Scientist: The target is a 3'-5' exonuclease from Bacteroidales: MQELPAFSYEGEVIVVEEAKNVEEAVRYLAAHTCLGFDTETRPAFHKGETHPVSLLQLAAPEKVYLFRLNKCGFSMALRNLLAEKRIAKIGVGIRDDIRALRKLGNFQPASFIDLQEFVVPYGIEEKSFSKLMAIIFQVKISKRQRVSNWDAPVLTSSQIKYAATDAWGALRMYEELMNR

The starting binder is a nanobody: EVQLVESGGGVVQPGGSLRLSCAASGFLLRYGTTYWYRQAAGIERELIASIDEDGTTNYVDSVKGRFTISRDNSENTMYLQMNSLRAEDTGLYYCAKRILGVIDSDSDDSPHYYWGQGTLVTVSS

Where do they meet?

Colleague: Mainly along the target's strand from Phe112 to Asp114 and the nearby helices and loops. The binder's CDR3 pairs with that strand through backbone hydrogen bonds, CDR1 rests on target Pro121, and the N-terminus reaches target Arg180. Numbering is sequential along each chain, with no antibody scheme. Structures and binding changes alike come from a model's prediction and scoring of the interface, not from lab measurements.

Scientist: What happens with Phe27Asn and Leu28Met in CDR1?

Colleague: That mutant is predicted to bind more weakly than the starting design, which remains the parent. There, Phe27 lies against target Pro121, and Leu28 bonds to that proline backbone to backbone. Asparagine may be a poor substitute for a ring on this nonpolar surface, but the mutant has no reliable pose, and either replacement could be responsible.

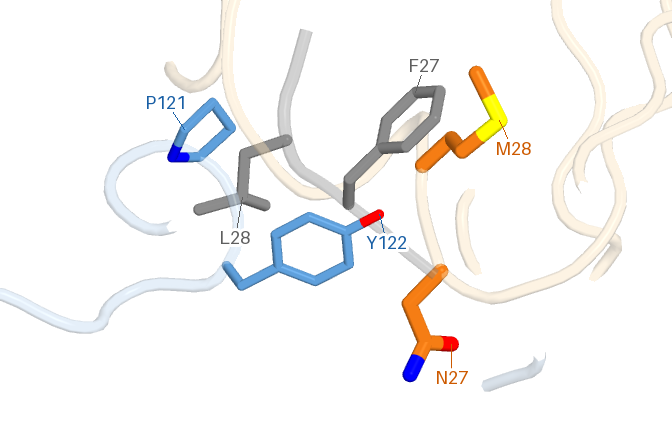
Phe27Asn and Leu28Met beside target Pro121 and Tyr122, with old side chains gray, new ones orange and target residues blue. These views use one predicted model apiece and draw its polar contacts as dashes; the text counts only contacts that most of the models share.

Scientist: And Tyr31Ala in CDR1 with Gly101Ser in CDR3?

Colleague: They are expected to hurt badly, and the binder's placement becomes uncertain. The parent's Tyr31 covers target Val120 and Pro121, while Gly101 bonds to the backbone of target Asp114. Alanine offers little packing surface, and serine may crowd a close backbone approach.

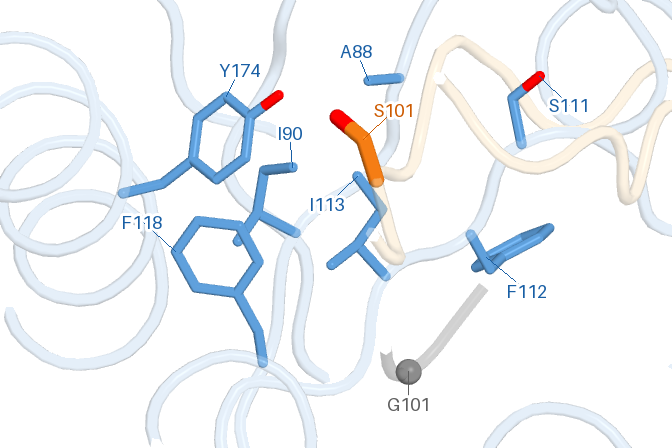
Gly101Ser laid onto the parent's pose, with target residues including Phe112, Ile113 and Phe118.

Scientist: What about larger residues there, Tyr31Leu and Gly101His?

Colleague: This mutant is also far inferior to the parent by the score, again without a dependable pose. Keeping position 31 hydrophobic is not enough in this pairing. I infer that the tyrosine, the glycine or both matter, but neither mutant separates them.

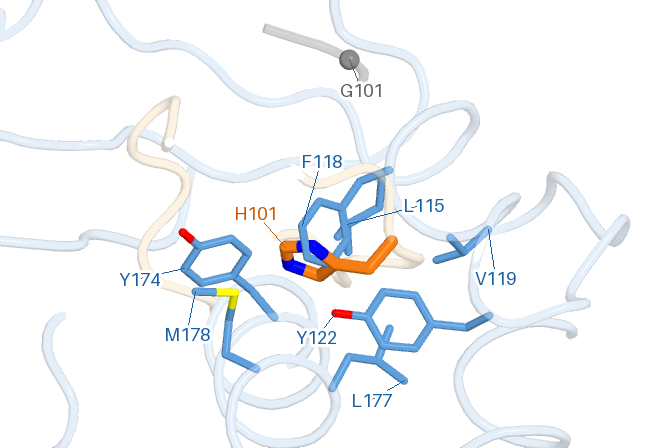
Gly101His laid onto the parent's pose, with target residues including Phe118, Tyr122 and Tyr174.

Scientist: How do Leu28Gln and Val102Ser fare?

Colleague: They are predicted to diminish binding sharply. In the parent, Leu28 uses its backbone to hold target Pro121, and Val102 only grazes target Phe112 and Ile113. Valine favors an extended backbone, so it might support CDR3's strand pairing, though there is no trustworthy mutant structure to check.

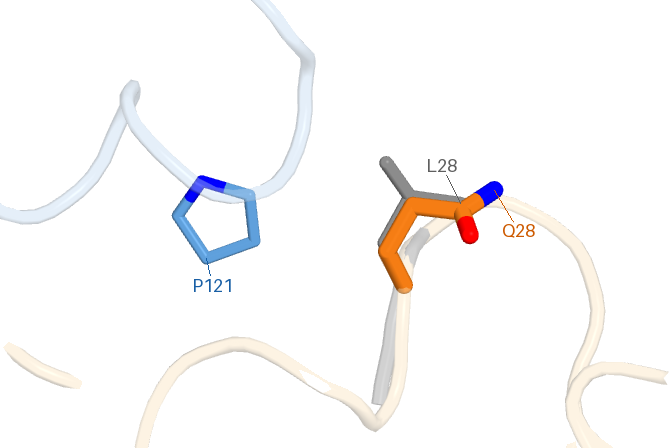
Leu28Gln laid onto the parent's pose near target Pro121.

Scientist: What of Leu100Pro with Asp106Gly, both in CDR3?

Colleague: Predicted binding is about unchanged, so the parent stays. Pro100 keeps leucine's contacts with target Glu117 and Pro121 and adds Phe118, while Gly106 gives up a faint touch on target Gln108. Binder Val2 and His112 also lose contacts, so gains and losses may cancel.

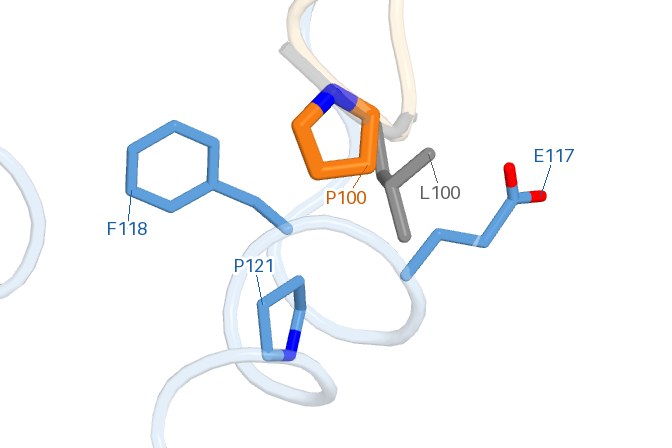
Leu100Pro with target Glu117, Phe118 and Pro121.

Scientist: Further along CDR3, what do Asp109Asn and Pro111Leu do?

Colleague: The mutant is predicted to bind more tightly and becomes the parent. Neither old residue has a lasting target contact, whereas Asn109 brushes target Lys85 and Ser111, and Leu111 leans on target Arg86. Binder Gly101 gains a hydrogen bond to target Glu117, though Ser105 loses one to target Gln108. Leucine's reach and freer backbone may help, but the credit belongs to the pair.

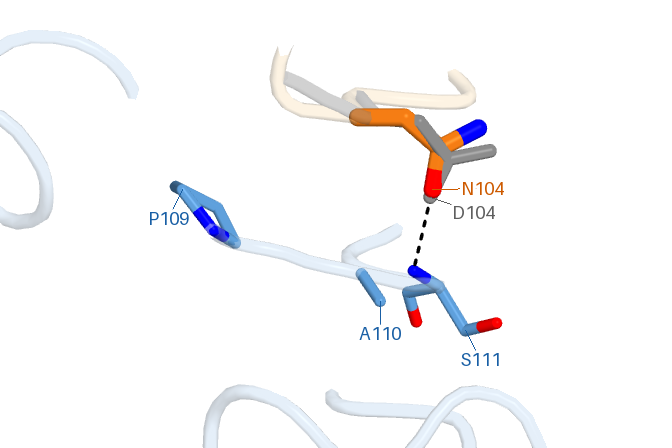
Asp104Asn with target Pro109, Ala110 and Ser111.

Scientist: That close-up belongs to the mutant that comes just before this pair, Phe27Gly with Asp104Asn. How does it compare with its own parent, the starting design?

Colleague: It is expected to hurt and is not carried forward. Glycine removes the ring that covers target Pro121. Asp104 rests on target Ala110 and bonds to the backbone of Ser111, and asparagine changes its charge and bonding options. With no reliable pose, the cause stays open. The parent from here is the mutant carrying Asp109Asn and Pro111Leu.

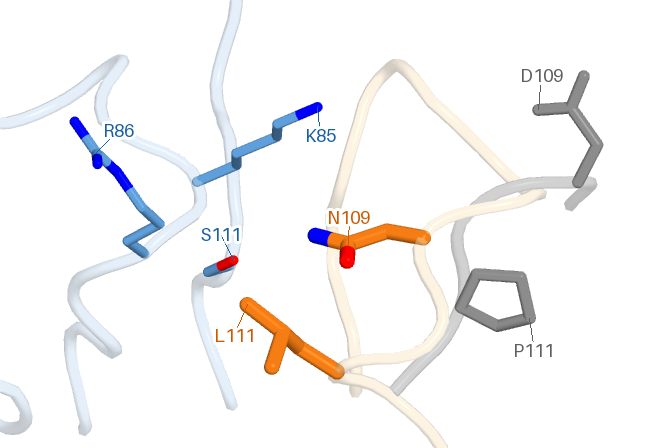
Pro111Leu and Asp109Asn with target Lys85, Arg86 and Ser111, the old binder laid onto the new pose.

Scientist: On that parent, what about Leu28Tyr and Ile103Tyr?

Colleague: They come out about level by the score and are not kept. Both positions retain their backbone hydrogen bonds. Ile103 nestles against target Ile94, Arg95 and Ile98, and tyrosine trades Ile94 for Pro109, so the ring seems to fit without an evident advantage.

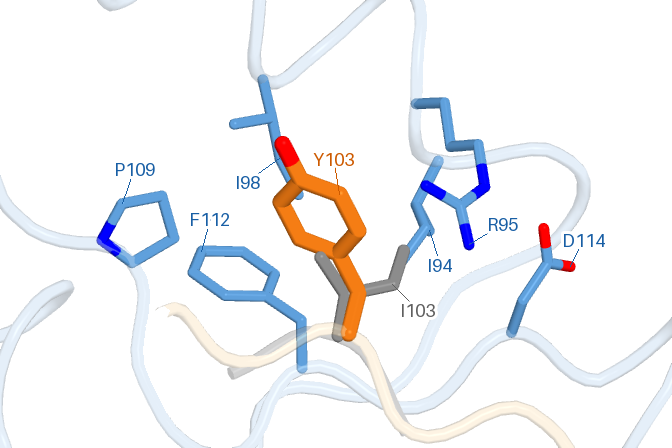
Ile103Tyr with target residues including Ile94, Arg95, Ile98 and Pro109.

Scientist: And Leu28Ser with Ser105Ala?

Colleague: These are predicted to boost binding, giving a new parent. Ala105 keeps the backbone pairing with target Pro109, loses serine's extra hydrogen bond to it, and settles against target Gln108. Ser28 leaves target Pro121 for light contact with Met178 and Arg180. Binder Phe27 and Tyr31 gain packing as the N-terminus loses contacts, so the benefit may partly reflect a repositioned CDR1.

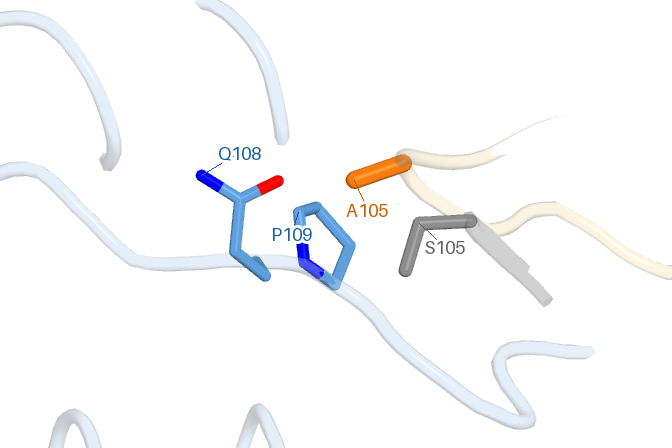
Ser105Ala with target Gln108 and Pro109.

Scientist: What do Ile99Pro and His112Phe in CDR3 give?

Colleague: A mutant that is inferior by the score, so the parent stands. Pro99 still meets target Phe118, and binder Phe112 finds target Ala88, where histidine has no steady partner. However, the pose shifts, and Phe27 and Tyr31 lose their added packing. Proline may constrain the loop unfavorably, although its effect is not isolated.

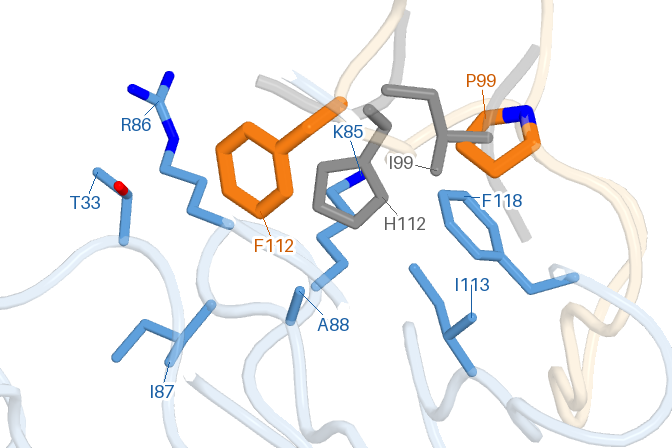
His112Phe and Ile99Pro with target residues including Ala88, Ile113 and Phe118, the old binder laid onto the new pose.

Scientist: How about Gly32Ser in CDR1 with Ala105Leu?

Colleague: That mutant is predicted to bind much more weakly and cannot be placed with confidence. The parent's Gly32 just reaches target Pro121, and Ala105 sits against target Gln108 and Pro109. Both replacements add bulk, so crowding at either spot is plausible.

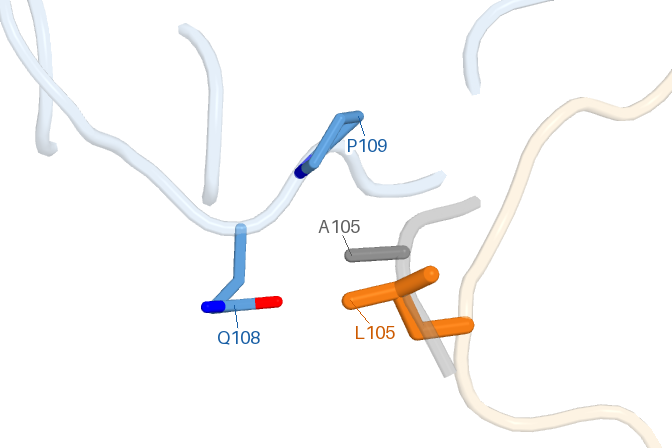
Ala105Leu with target Gln108 and Pro109.

Scientist: And Ser107Pro with Ser110Glu in CDR3?

Colleague: They are expected to hurt. Neither position holds the target before or after, so direct contacts do not explain it. Elsewhere, the binder's N-terminus regains contacts, while Phe27 loses target Met178 and Tyr31 loses target Tyr122 and Arg180.

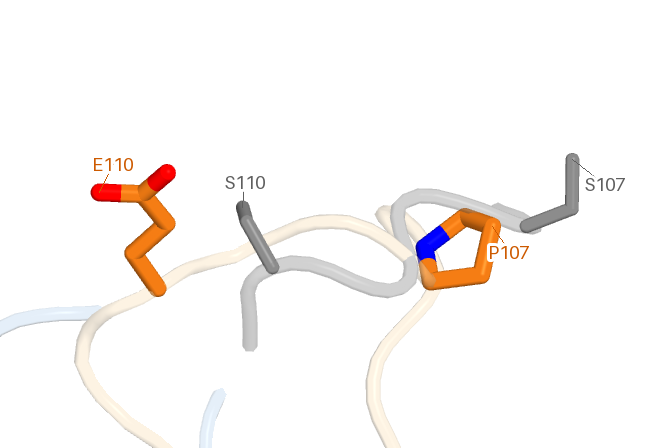
Ser107Pro and Ser110Glu, with no target residue close enough to be drawn.

Scientist: What if Ile103Tyr comes with Asp108Glu?

Colleague: This pair is predicted to diminish binding greatly. Tyr103 again exchanges target Ile94 for Pro109, while binder positions 108 and 111 both lose touch with target Lys85. Since the earlier tyrosine mutant is neutral, suspicion falls on Glu108 or on the different sequence background.

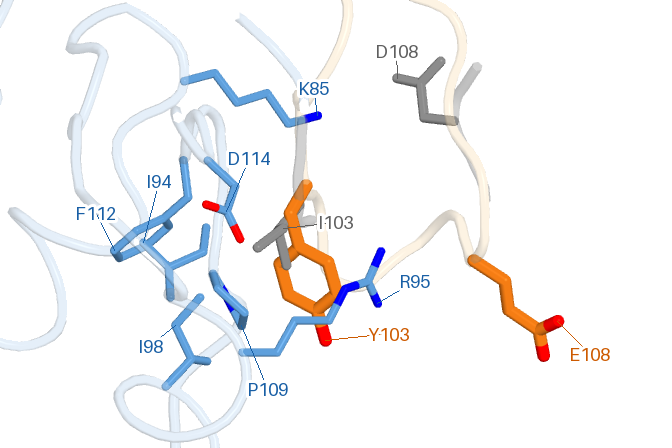
Ile103Tyr and Asp108Glu with target residues including Lys85, Ile94, Arg95 and Ile98.

Scientist: What about Gly32Ser together with Asp104Ser?

Colleague: It is far inferior by the score, with no credible pose. In this parent, Asp104 only skims target Pro109, Ala110 and Ser111. Both mutants containing Gly32Ser fall steeply, suggesting that CDR1 needs glycine's small size or flexibility near target Pro121, but each carries a second replacement.

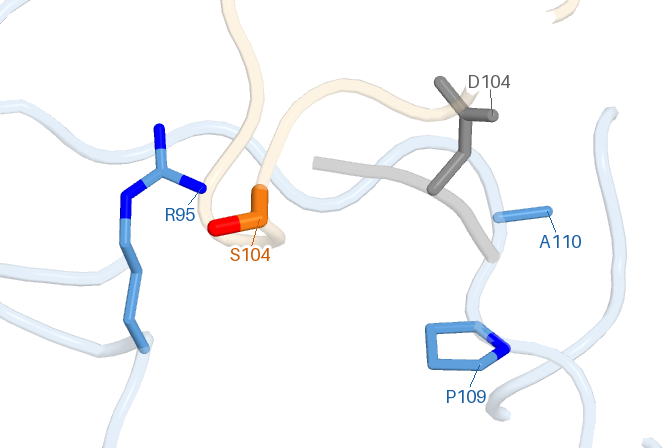
Asp104Ser laid onto the parent's pose, with target Arg95, Pro109 and Ala110.

Scientist: And Ser28Asp with Val102Ala?

Colleague: Much weaker binding is predicted, and the pose is unresolved. Ser28 lies near target Arg180, so aspartate might seem a natural partner, but no benefit shows. Both mutants that remove Val102 do very poorly, hinting that it matters more than its slight contact with target Phe112 and Ile113 suggests. Both also alter position 28, however.

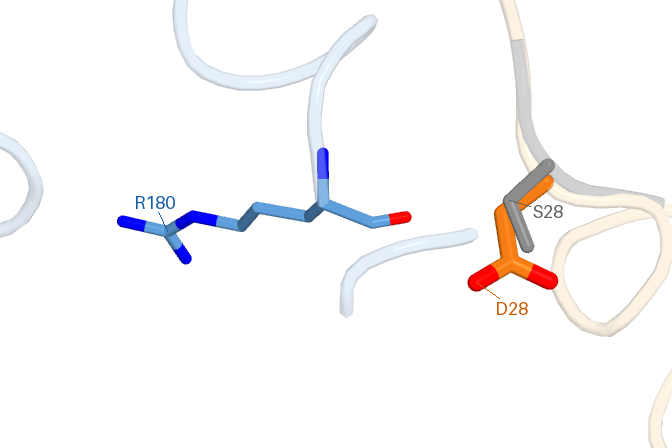
Ser28Asp laid onto the parent's pose near target Arg180.

Scientist: What happens when Ser107Pro is paired with His112Phe?

Colleague: The mutant is predicted to bind far more tightly and takes over as parent. Direct contacts explain little: position 107 stays off the target, and binder Phe112 gains only a glancing touch on target Met178. Binder Phe27 moves from target Met178 to Pro121 and Tyr122, Val2 meets target Arg180, and Tyr31 loses some packing. The pair may stabilize a favorable CDR3 shape. Each replacement also appears in an inferior mutant, so its partner evidently matters.

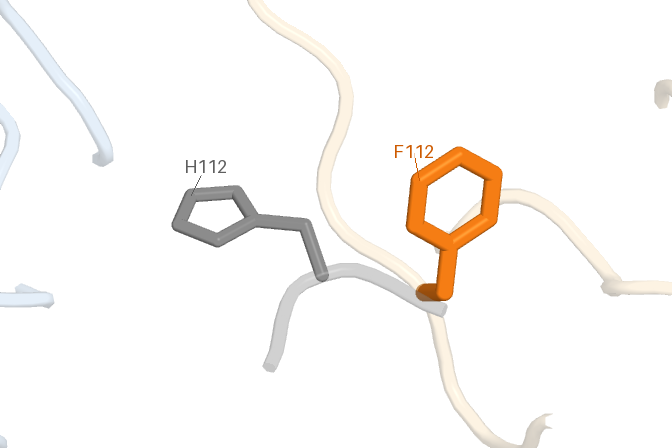
His112Phe, the old binder laid onto the new pose, with no target residue close enough to be drawn.

Scientist: How do Val102Ile and Leu111Gln compare?

Colleague: They are expected to hurt greatly and are not kept. Ile102 grazes the target strand just as valine does. Leu111, by now lying against target Ser111 and Ile113, gives way to a glutamine that bonds to the backbone of target Arg86. Binder Leu100 and Gly101 also lose target Glu117. Lost nonpolar packing is a plausible cause, though isoleucine may contribute.

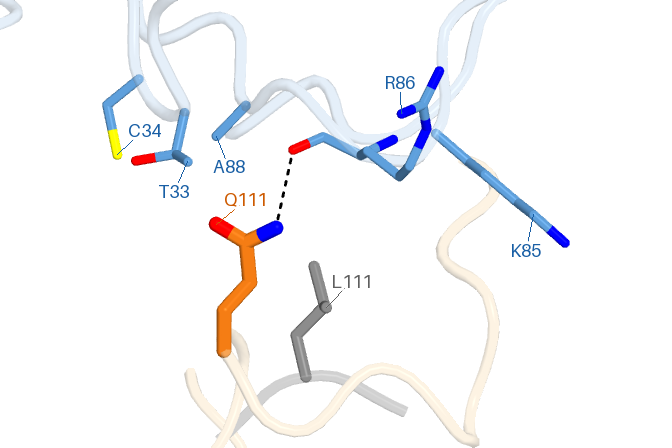
Leu111Gln with target residues including Lys85, Arg86 and Ala88, the old binder laid onto the new pose.

Scientist: Which design is best overall?

Colleague: The one carrying Leu28Ser, Ser105Ala, Ser107Pro, Asp109Asn, Pro111Leu and His112Phe. It is predicted to bind far more tightly than the start, with a confidently modelled interface.

Its sequence is: EVQLVESGGGVVQPGGSLRLSCAASGFSLRYGTTYWYRQAAGIERELIASIDEDGTTNYVDSVKGRFTISRDNSENTMYLQMNSLRAEDTGLYYCAKRILGVIDADPDNSLFYYWGQGTLVTVSS

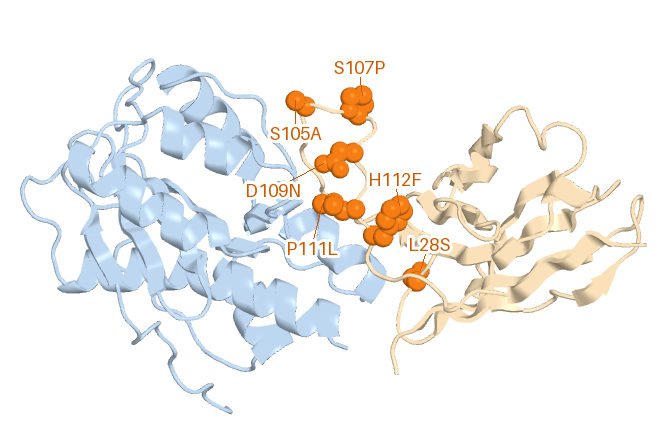
The whole final complex, target pale blue and binder pale orange, with side chains that differ from the start as orange spheres.

Scientist: So what does this target want from a binder?

Colleague: The predictions favor an extended CDR3 whose backbone at Gly101, Ile103 and Ala105 pairs with target Asp114, Phe112 and Pro109. Nonpolar binder side chains flank it: Ile99 on target Ile113 and Phe118, Leu100 on Glu117 and Pro121, Ile103 on the Ile94 helix, and Leu111 on Ile113. Binder aromatics Phe27, Tyr31 and Tyr113 cover the target patch from Phe118 to Tyr122, while binder Asp104, Asn109 and Tyr114 supply hydrogen bonds. Binder Pro107 and Phe112 are favored together, perhaps for loop shape.

The predictions argue against enlarging binder Gly32, Gly101 or Ala105, removing the rings at 27 and 31, replacing Val102 or Asp104, or making Leu111 polar. Because every mutant carries two replacements, each of those cautions remains an inference.